Biochemist: The target is a CobB/CobQ-like glutamine amidotransferase domain-containing protein from Bacillota: MRIEILFPEYCNLFGDLGNIMYLKACMPDAEFIETSINSEPVFATEEVNLIYMGPMSERAQEKVIAKLMPYKERIEELIQAKQVFLFTGNAMEVLFREIIDGERTIPGLNIFDFSAVRDYAHRYNGNFYGEFNERKLVGCKTQFTMAYGANEHSFFAKGIRGIGINKNTFYEGVRRKNFYGTYLVGPLLVMNPYFTQYLMYHMGIEEPKLAYAEAIKTAYRQRLTELENKKTAMEKE

The starting nanobody, numbered sequentially rather than by an antibody scheme, is: QLQLVESGGGLVQAGGSMRLSCAASRNVRNAVMGWHRQAPGKQRELVAKIFDDDIKYADSVKGRFTISRDNTKNTVYLQMNSLKVEDTAVYYCAAIEFLEFEKYWGQGTQVTVSS

Predicted starting complex, target first:
Amino acid sequence: MRIEILFPEYCNLFGDLGNIMYLKACMPDAEFIETSINSEPVFATEEVNLIYMGPMSERAQEKVIAKLMPYKERIEELIQAKQVFLFTGNAMEVLFREIIDGERTIPGLNIFDFSAVRDYAHRYNGNFYGEFNERKLVGCKTQFTMAYGANEHSFFAKGIRGIGINKNTFYEGVRRKNFYGTYLVGPLLVMNPYFTQYLMYHMGIEEPKLAYAEAIKTAYRQRLTELENKKTAMEKE
Amino acid sequence: QLQLVESGGGLVQAGGSMRLSCAASRNVRNAVMGWHRQAPGKQRELVAKIFDDDIKYADSVKGRFTISRDNTKNTVYLQMNSLKVEDTAVYYCAAIEFLEFEKYWGQGTQVTVSS
């Protein structure tokens, strides 16, 4: 079991490496490989069970795009082969057609036909309550960007309360085969026991066991109750 | 709780075909569904399983058996073609649900392949 963590020296915002810390607790015998921006990614020539990238600064995104551009075809082949990817926050924007930053446009890898629009003056902070595979899913968003593209047949999660990839849709994130991209942070895996087991199963674990299972399930049920309450505010200032 | 009921077993001649069905008492969209078999004096073995679009077969049945599911009917199927005497067994439907990681079994259906 091998987990590749892309560029953790840059891709580490909002406590989102908590996803990796939780996976280490769930899979103590797994190999966690940290790939520096200055090194060739392991996925370029070797098999791994998960390719993970967390949210990063806007400046770091341009470095990461430049680093990953030579591997565009390899990433597309891996997605078609059902390689498991988890890209959280603005990490998924690296694979978009473009990122619009005021008057300039930053080309992405163009694997997904989306446009991300940066708005440094208006950070969105909010709760999310939705569904992954018809199971309730919860999370948080902290983002300066909104994404635009048709994801009604390729979303990660369908929102019930909160926003999707932008304020005009409930369809959150981008999914293609076993690629999972989402603006949800929090960290996502700790907050969502079903999705964590689902991800581990597709990584090749036949009987996924969660670390701290009772505490995690209790917290999840409490969070569901909170977000089902109409008085719970979804957007935060 | 989840109940699984198999049907479609019986007697068939070698080279023939048979279709097994497994009806679930509730939605099993998010469960790993599978077929296992147990021949007399042998251990129960996996035949096929399905979860999402991920399907696996035992080597002994690849190319001859096909697993499928109809989530609108909460039903899983096993189409068995080119049957051999060695396929004679009791066939069990199984479901594994993740959050509680509970395994559910049906009562089984006999398949007998005669030469």

Structural biologist: Every structure and outcome here comes from computational prediction, with nothing measured at the bench.

Biochemist: The binder's Leu99, in CDR3, rests against target Pro193 and Tyr194, and its backbone hydrogen-bonds to Gln197 and Lys217. Does Leu99His compromise binding relative to the start?

Structural biologist: Yes, it's predicted to. No reliable binding pose emerges, so I can only infer that a polar ring suits this patch less well than leucine.

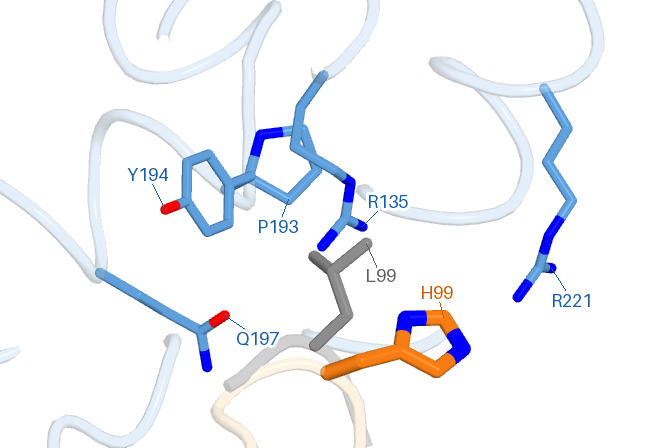
Leu99His near target Pro193, Tyr194 and Gln197, with the old side chain gray, the new one orange and target residues blue. The close-ups each come from a single predicted structure, whose polar contacts are dashed; only those that persist from model to model count as bonds in the text.

Biochemist: Binder Asn30 hydrogen-bonds to target Tyr194 and the Asn133 backbone, and binder Asp52 to target Tyr198 and His202. By your best estimate, does Asn30Ser + Asp52Ile strengthen, weaken or preserve binding?

Structural biologist: Weakens, by this estimate. The binder's placement becomes uncertain. Isoleucine cannot make aspartate's side-chain hydrogen bonds, but this variant doesn't separate the two substitutions.

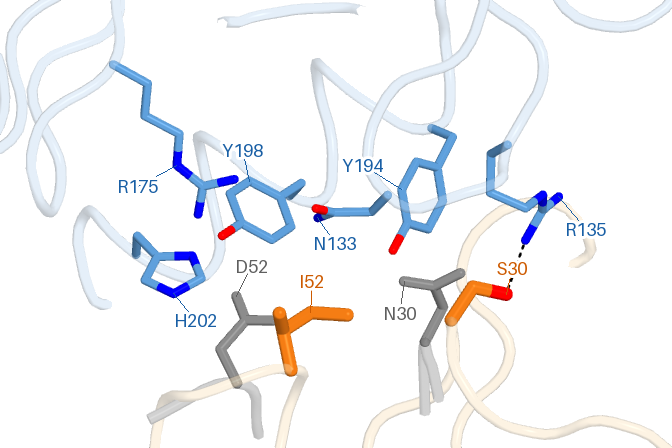
Asn30Ser + Asp52Ile near target Asn133, Tyr194, Tyr198 and His202.

Biochemist: Val32 in CDR1 touches target Tyr201. Say we engineer in Val32Tyr. Gain, loss, or no real change?

Structural biologist: A predicted loss, without a trustworthy pose. Perhaps the space that accommodates valine is too small for a phenol ring.

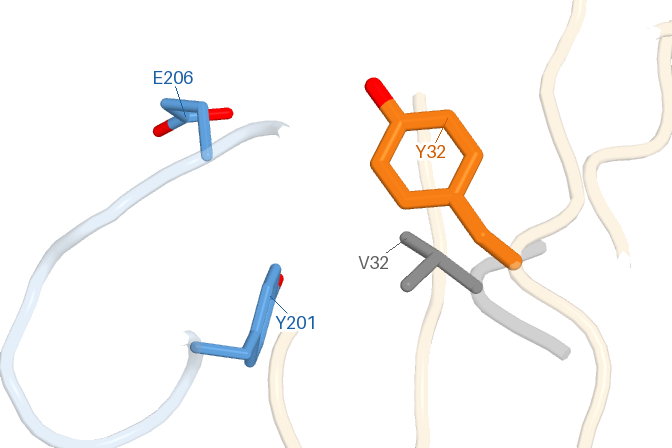
Val32Tyr beside target Tyr201 and Glu206.

Biochemist: Back in CDR3, Leu99 sits on target Pro193 and Tyr194, and Phe101 on target Glu207 and Pro208. Is binding worse or better with Leu99Val + Phe101Glu?

Structural biologist: Neither; it's modelled as about the same, so the start remains the running best. Valine keeps leucine's packing partners and also leans on target Lys217. Glutamate hydrogen-bonds to target Gln197 and the Leu210 backbone, possibly making up for the missing ring.

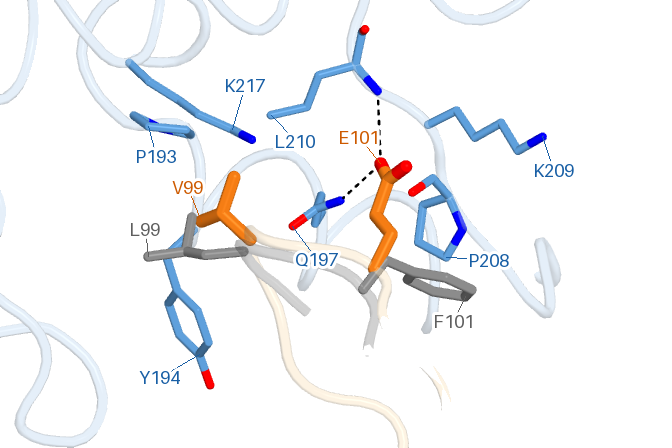
Leu99Val + Phe101Glu among target Pro193, Tyr194, Gln197 and Leu210.

Biochemist: Binder Arg29 and Lys49 form salt bridges with target Glu134 and Glu206, respectively. Before I put Arg29His + Lys49Pro on the order sheet, does it hurt binding?

Structural biologist: No, it's essentially neutral in the prediction, and isn't kept. Histidine finds no stable partner, proline only grazes target Tyr201, and binder Asn30 loses target Tyr194. Those salt bridges seem dispensable in this setting.

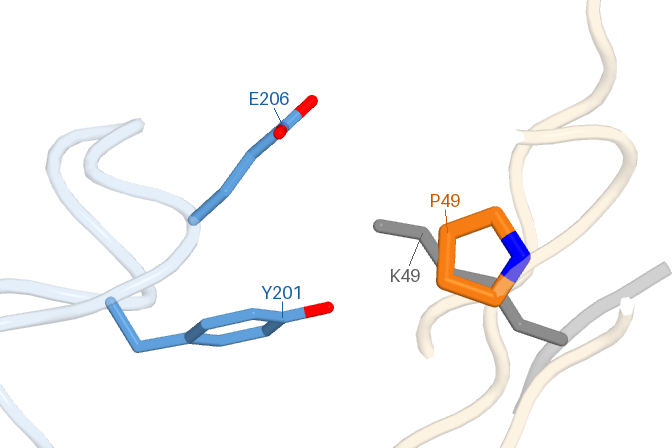
Lys49Pro beside target Tyr201 and Glu206.

Biochemist: Phe98 in CDR3 lies against target Gln197, Tyr201 and Pro208, with a backbone hydrogen bond to Gln197. Is Phe98Tyr harmful or helpful?

Structural biologist: Harmful, apparently: the prediction settles on no convincing pose. The added hydroxyl may lack room or a hydrogen-bond partner.

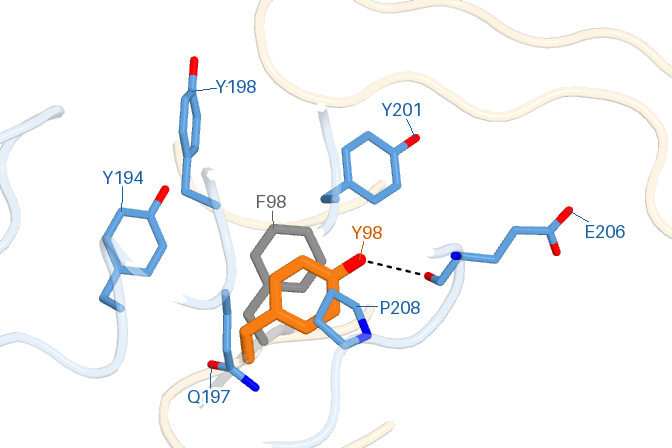
Phe98Tyr among target Gln197, Tyr198, Tyr201 and Pro208.

Biochemist: Phe51 in CDR2 nestles against target Tyr198, Tyr201 and His202. Does Phe51Leu compromise binding relative to the running best?

Structural biologist: No, it's a predicted improvement, and we carry it forward. Leucine touches the same residues. Elsewhere, binder Asn30 gains packing against target Asn133, and binder Phe98 loses its hydrogen bond to target Gln197. A smaller hydrophobic side chain may fit more comfortably among these rings.

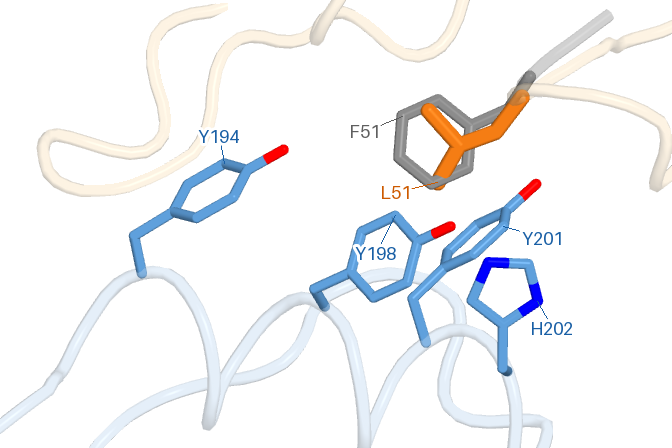
Phe51Leu against target Tyr198, Tyr201 and His202.

Biochemist: Binder Asn30 now has both packing and hydrogen bonds with target Asn133 and Tyr194, while binder Asp54 touches target His202. What's your estimate for Asn30His + Asp54Ser: stronger, weaker or preserved binding?

Structural biologist: Stronger, by this estimate, so both join the running best. Histidine keeps only the packing against Asn133, and serine brushes target Lys82, Asn178 and His202. The binder's Phe98 backbone gains a hydrogen bond to target Arg135, but links to target Lys82 and Lys217 are lost elsewhere. These contacts don't clearly explain the gain, and neither substitution can take the credit alone.

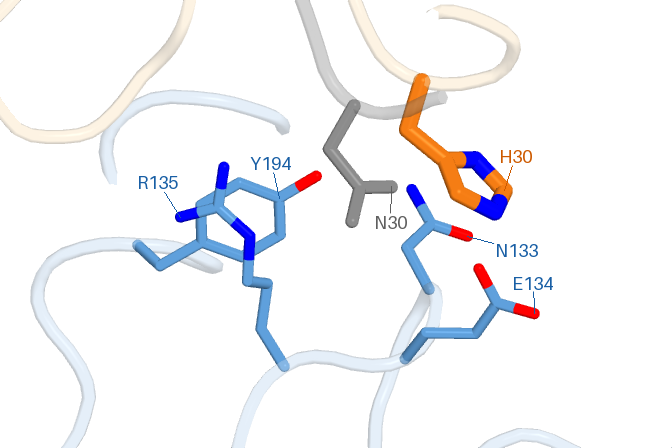
Asn30His near target Asn133, Glu134, Arg135 and Tyr194.

Biochemist: Binder Arg29 still pairs with target Glu134. Say we introduce Arg29Pro. Gain, loss, or no real change?

Structural biologist: A computed loss. Proline makes no lasting contact, although binder His30 picks up a hydrogen bond to Glu134. The earlier variant with histidine at 29 tolerated losing this bridge, so proline's constraint on the loop may be the trouble.

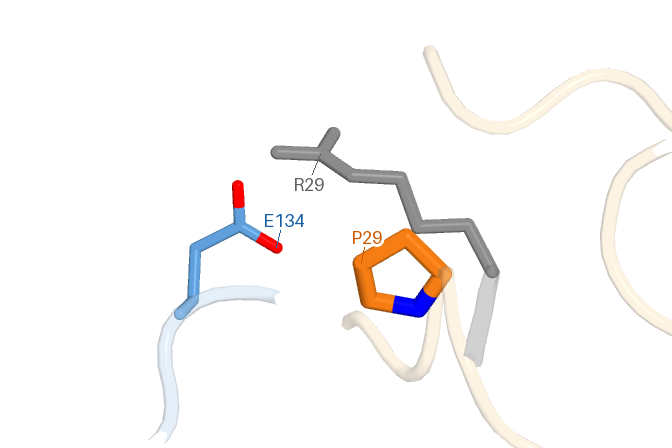
Arg29Pro beside target Glu134.

Biochemist: Binder Asp52 has a salt bridge to target Arg175, plus a hydrogen bond and packing with Tyr198. Is binding worse or better with Asp52Asn?

Structural biologist: Worse, as modelled. Asparagine retains only the hydrogen bond. The two side chains are nearly the same size, which suggests that the negative charge matters.

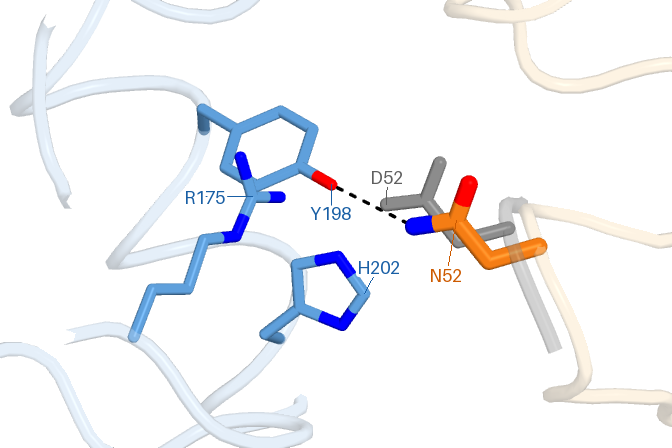
Asp52Asn near target Arg175, Tyr198 and His202.

Biochemist: The binder's Phe98 now sits among target Tyr194, Gln197, Tyr198 and Tyr201, its backbone bonded to Arg135. Before I order Phe98Met, does it hurt binding?

Structural biologist: Yes, predicted binding suffers. Methionine reaches the same packing partners, but the Arg135 bond disappears. A flexible chain probably fills this tyrosine-lined site less well than a flat ring.

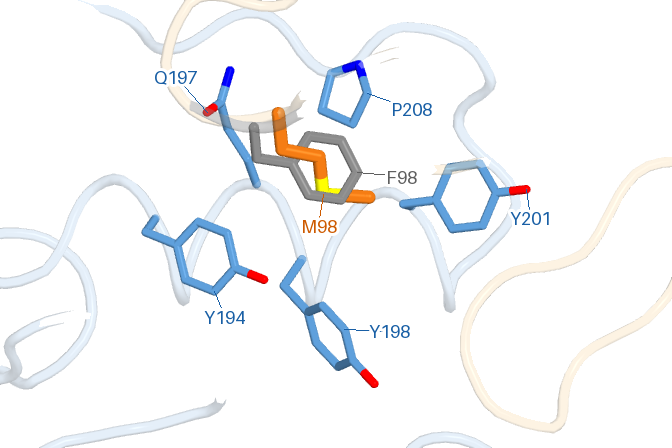
Phe98Met among target Tyr194, Gln197, Tyr198 and Tyr201.

Biochemist: With phenylalanine in that same site on the running best, is Phe98Tyr harmful or helpful?

Structural biologist: Very harmful, according to the prediction. Tyrosine keeps the packing and adds target Pro208, but loses the backbone bond to target Arg135. The hydroxyl may displace the ring or be costly to bury, which would fit its showing in the starting design too.

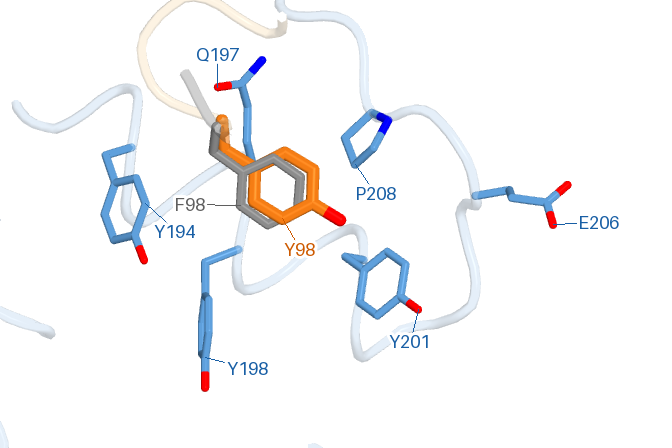
Phe98Tyr among target Tyr194, Tyr198, Tyr201 and Pro208.

Biochemist: Binder Leu99 touches target Pro193 and Lys217 and bonds through its backbone to Gln197. Binder Phe101 covers target Glu207 and Pro208. Does Leu99Asn + Phe101Arg compromise binding?

Structural biologist: Yes, severely in the model. Asparagine only skims the surface, arginine lands near the positive charge of target Lys217, and binder Phe98 loses its bond to target Arg135. Lost hydrophobic packing and charge repulsion could both contribute.

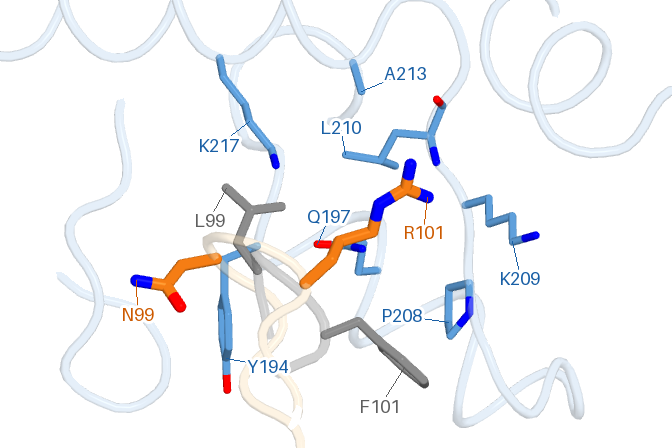
Leu99Asn + Phe101Arg near target Tyr194, Gln197, Pro208 and Lys217.

Biochemist: Binder His30 leans only on target Asn133. Would you estimate that His30Ser strengthens, weakens or preserves binding?

Structural biologist: Strengthens it greatly, by this estimate, making it the new running best. Serine tucks against target Arg135 and Tyr194, with a backbone hydrogen bond to the latter. Binder Asn27 gains a hydrogen bond to target Glu134, while binder Arg29 trades its salt bridge for a hydrogen bond to target Asn133. A small residue probably lets CDR1 settle closer. That casts suspicion on isoleucine in the earlier Asn30Ser + Asp52Ile, though the background differs.

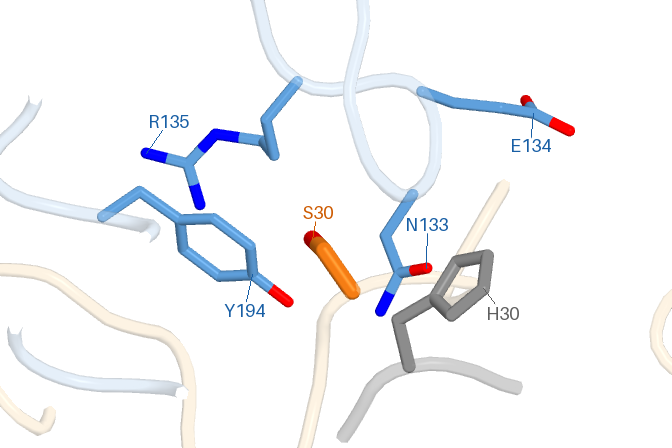
His30Ser near target Asn133, Arg135 and Tyr194.

Biochemist: Binder Asp52 now hydrogen-bonds to target Asn133 and Tyr198 and pairs with Arg175. Say we make Asp52Glu. Gain, loss, or no real change?

Structural biologist: A large predicted loss. Glutamate keeps the same partners, so its own contacts don't explain it. The extra length may shift neighboring loops, since binder Arg29 leaves target Asn133 and regains its salt bridge to Glu134.

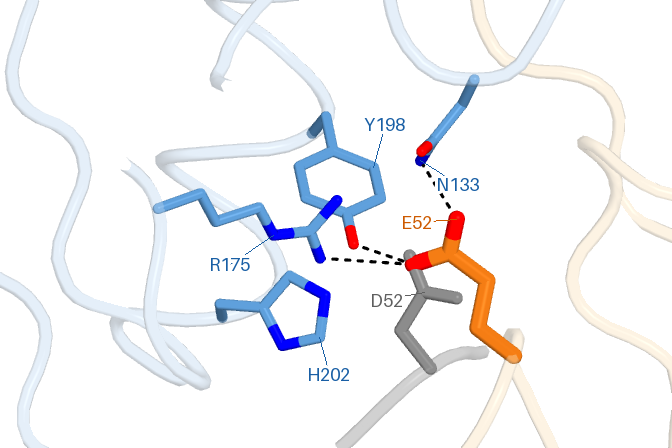
Asp52Glu near target Asn133, Arg175 and Tyr198.

Biochemist: Binder Arg29 contacts target Asn133 and Glu134, close to the like-charged Arg175, and binder Phe98 occupies its tyrosine-lined site. Is binding worse or better with Arg29Tyr + Phe98Leu?

Structural biologist: Far worse, as computed. Tyrosine touches only Glu134. Leucine loses target Tyr198, and its backbone bonds to target Gln197 instead of Arg135. CDR2 also sheds contacts, while CDR3 gains salt bridges. Removing phenylalanine is a plausible cause, given the other variants at 98, but it isn't isolated here.

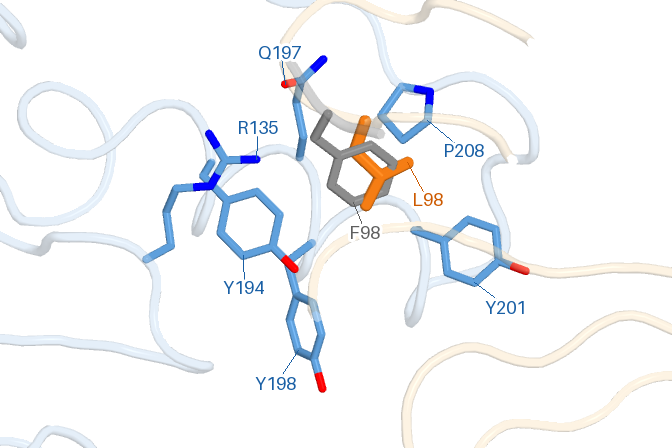
Phe98Leu among target Arg135, Tyr194, Gln197, Tyr198 and Tyr201.

Biochemist: Binder Leu99 lies across target Pro193, Tyr194, Gln197 and Lys217, its backbone bonded to Gln197. Is Leu99Gln harmful or helpful?

Structural biologist: Harmful, the model suggests. Glutamine gives up those contacts and merely grazes target Arg135. Every variant with a polar residue here fares worse, while the one with valine holds level, so this patch appears to prefer an aliphatic side chain.

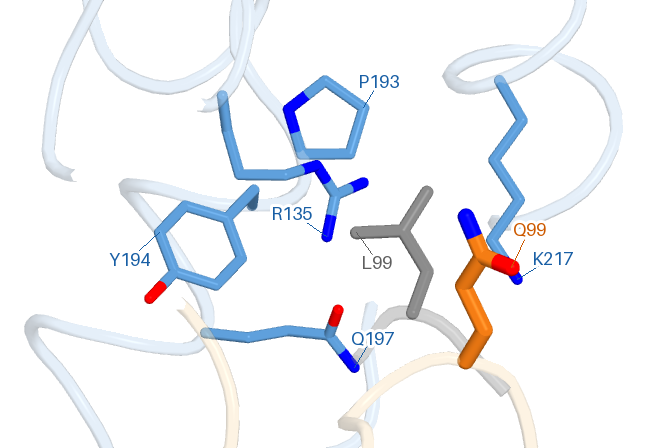
Leu99Gln near target Arg135, Pro193, Tyr194 and Lys217.

Biochemist: Which design comes out best overall?

Structural biologist: The one carrying Asn30Ser + Phe51Leu + Asp54Ser. It is predicted to bind far better than the start, with a confidently modelled interface: QLQLVESGGGLVQAGGSMRLSCAASRNVRSAVMGWHRQAPGKQRELVAKILDDSIKYADSVKGRFTISRDNTKNTVYLQMNSLKVEDTAVYYCAAIEFLEFEKYWGQGTQVTVSS

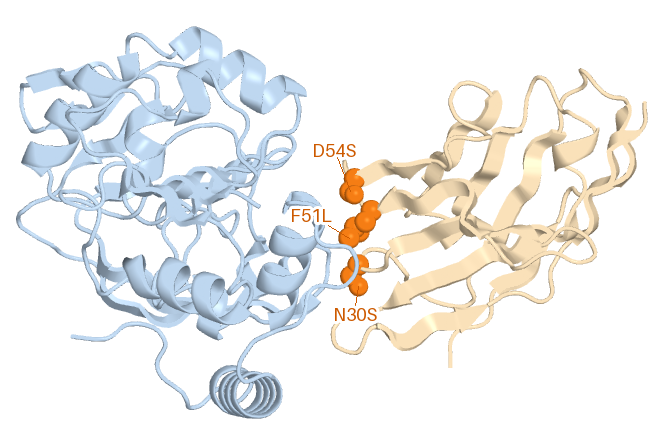
The final complex, with the target pale blue, the binder pale orange and the side chains of Asn30Ser + Phe51Leu + Asp54Ser as orange spheres.

Biochemist: So what does this target want from a binder?

Structural biologist: The predictions favor closely fitted hydrophobic side chains along the target helix from Pro193 to His202. On the binder, that means phenylalanine at 98, leucine at 51, an aliphatic residue such as leucine at 99, and a compact valine at 32. Beside these, they favor aspartate at 52, whose charge and length seem to suit target Arg175 and Tyr198, and a small serine at 30 against target Tyr194. Serine at 54 is retained, though its separate contribution is unknown, and binder positions 49 and 101 look more tolerant, judging only from paired substitutions.

They disfavor polar residues at 99, tyrosine at 32, proline at 29, and possibly a positive charge at 101 near target Lys217. Even conservative substitutions deserve caution: an added hydroxyl at 98 or an extra methylene at 52 carries a large predicted cost.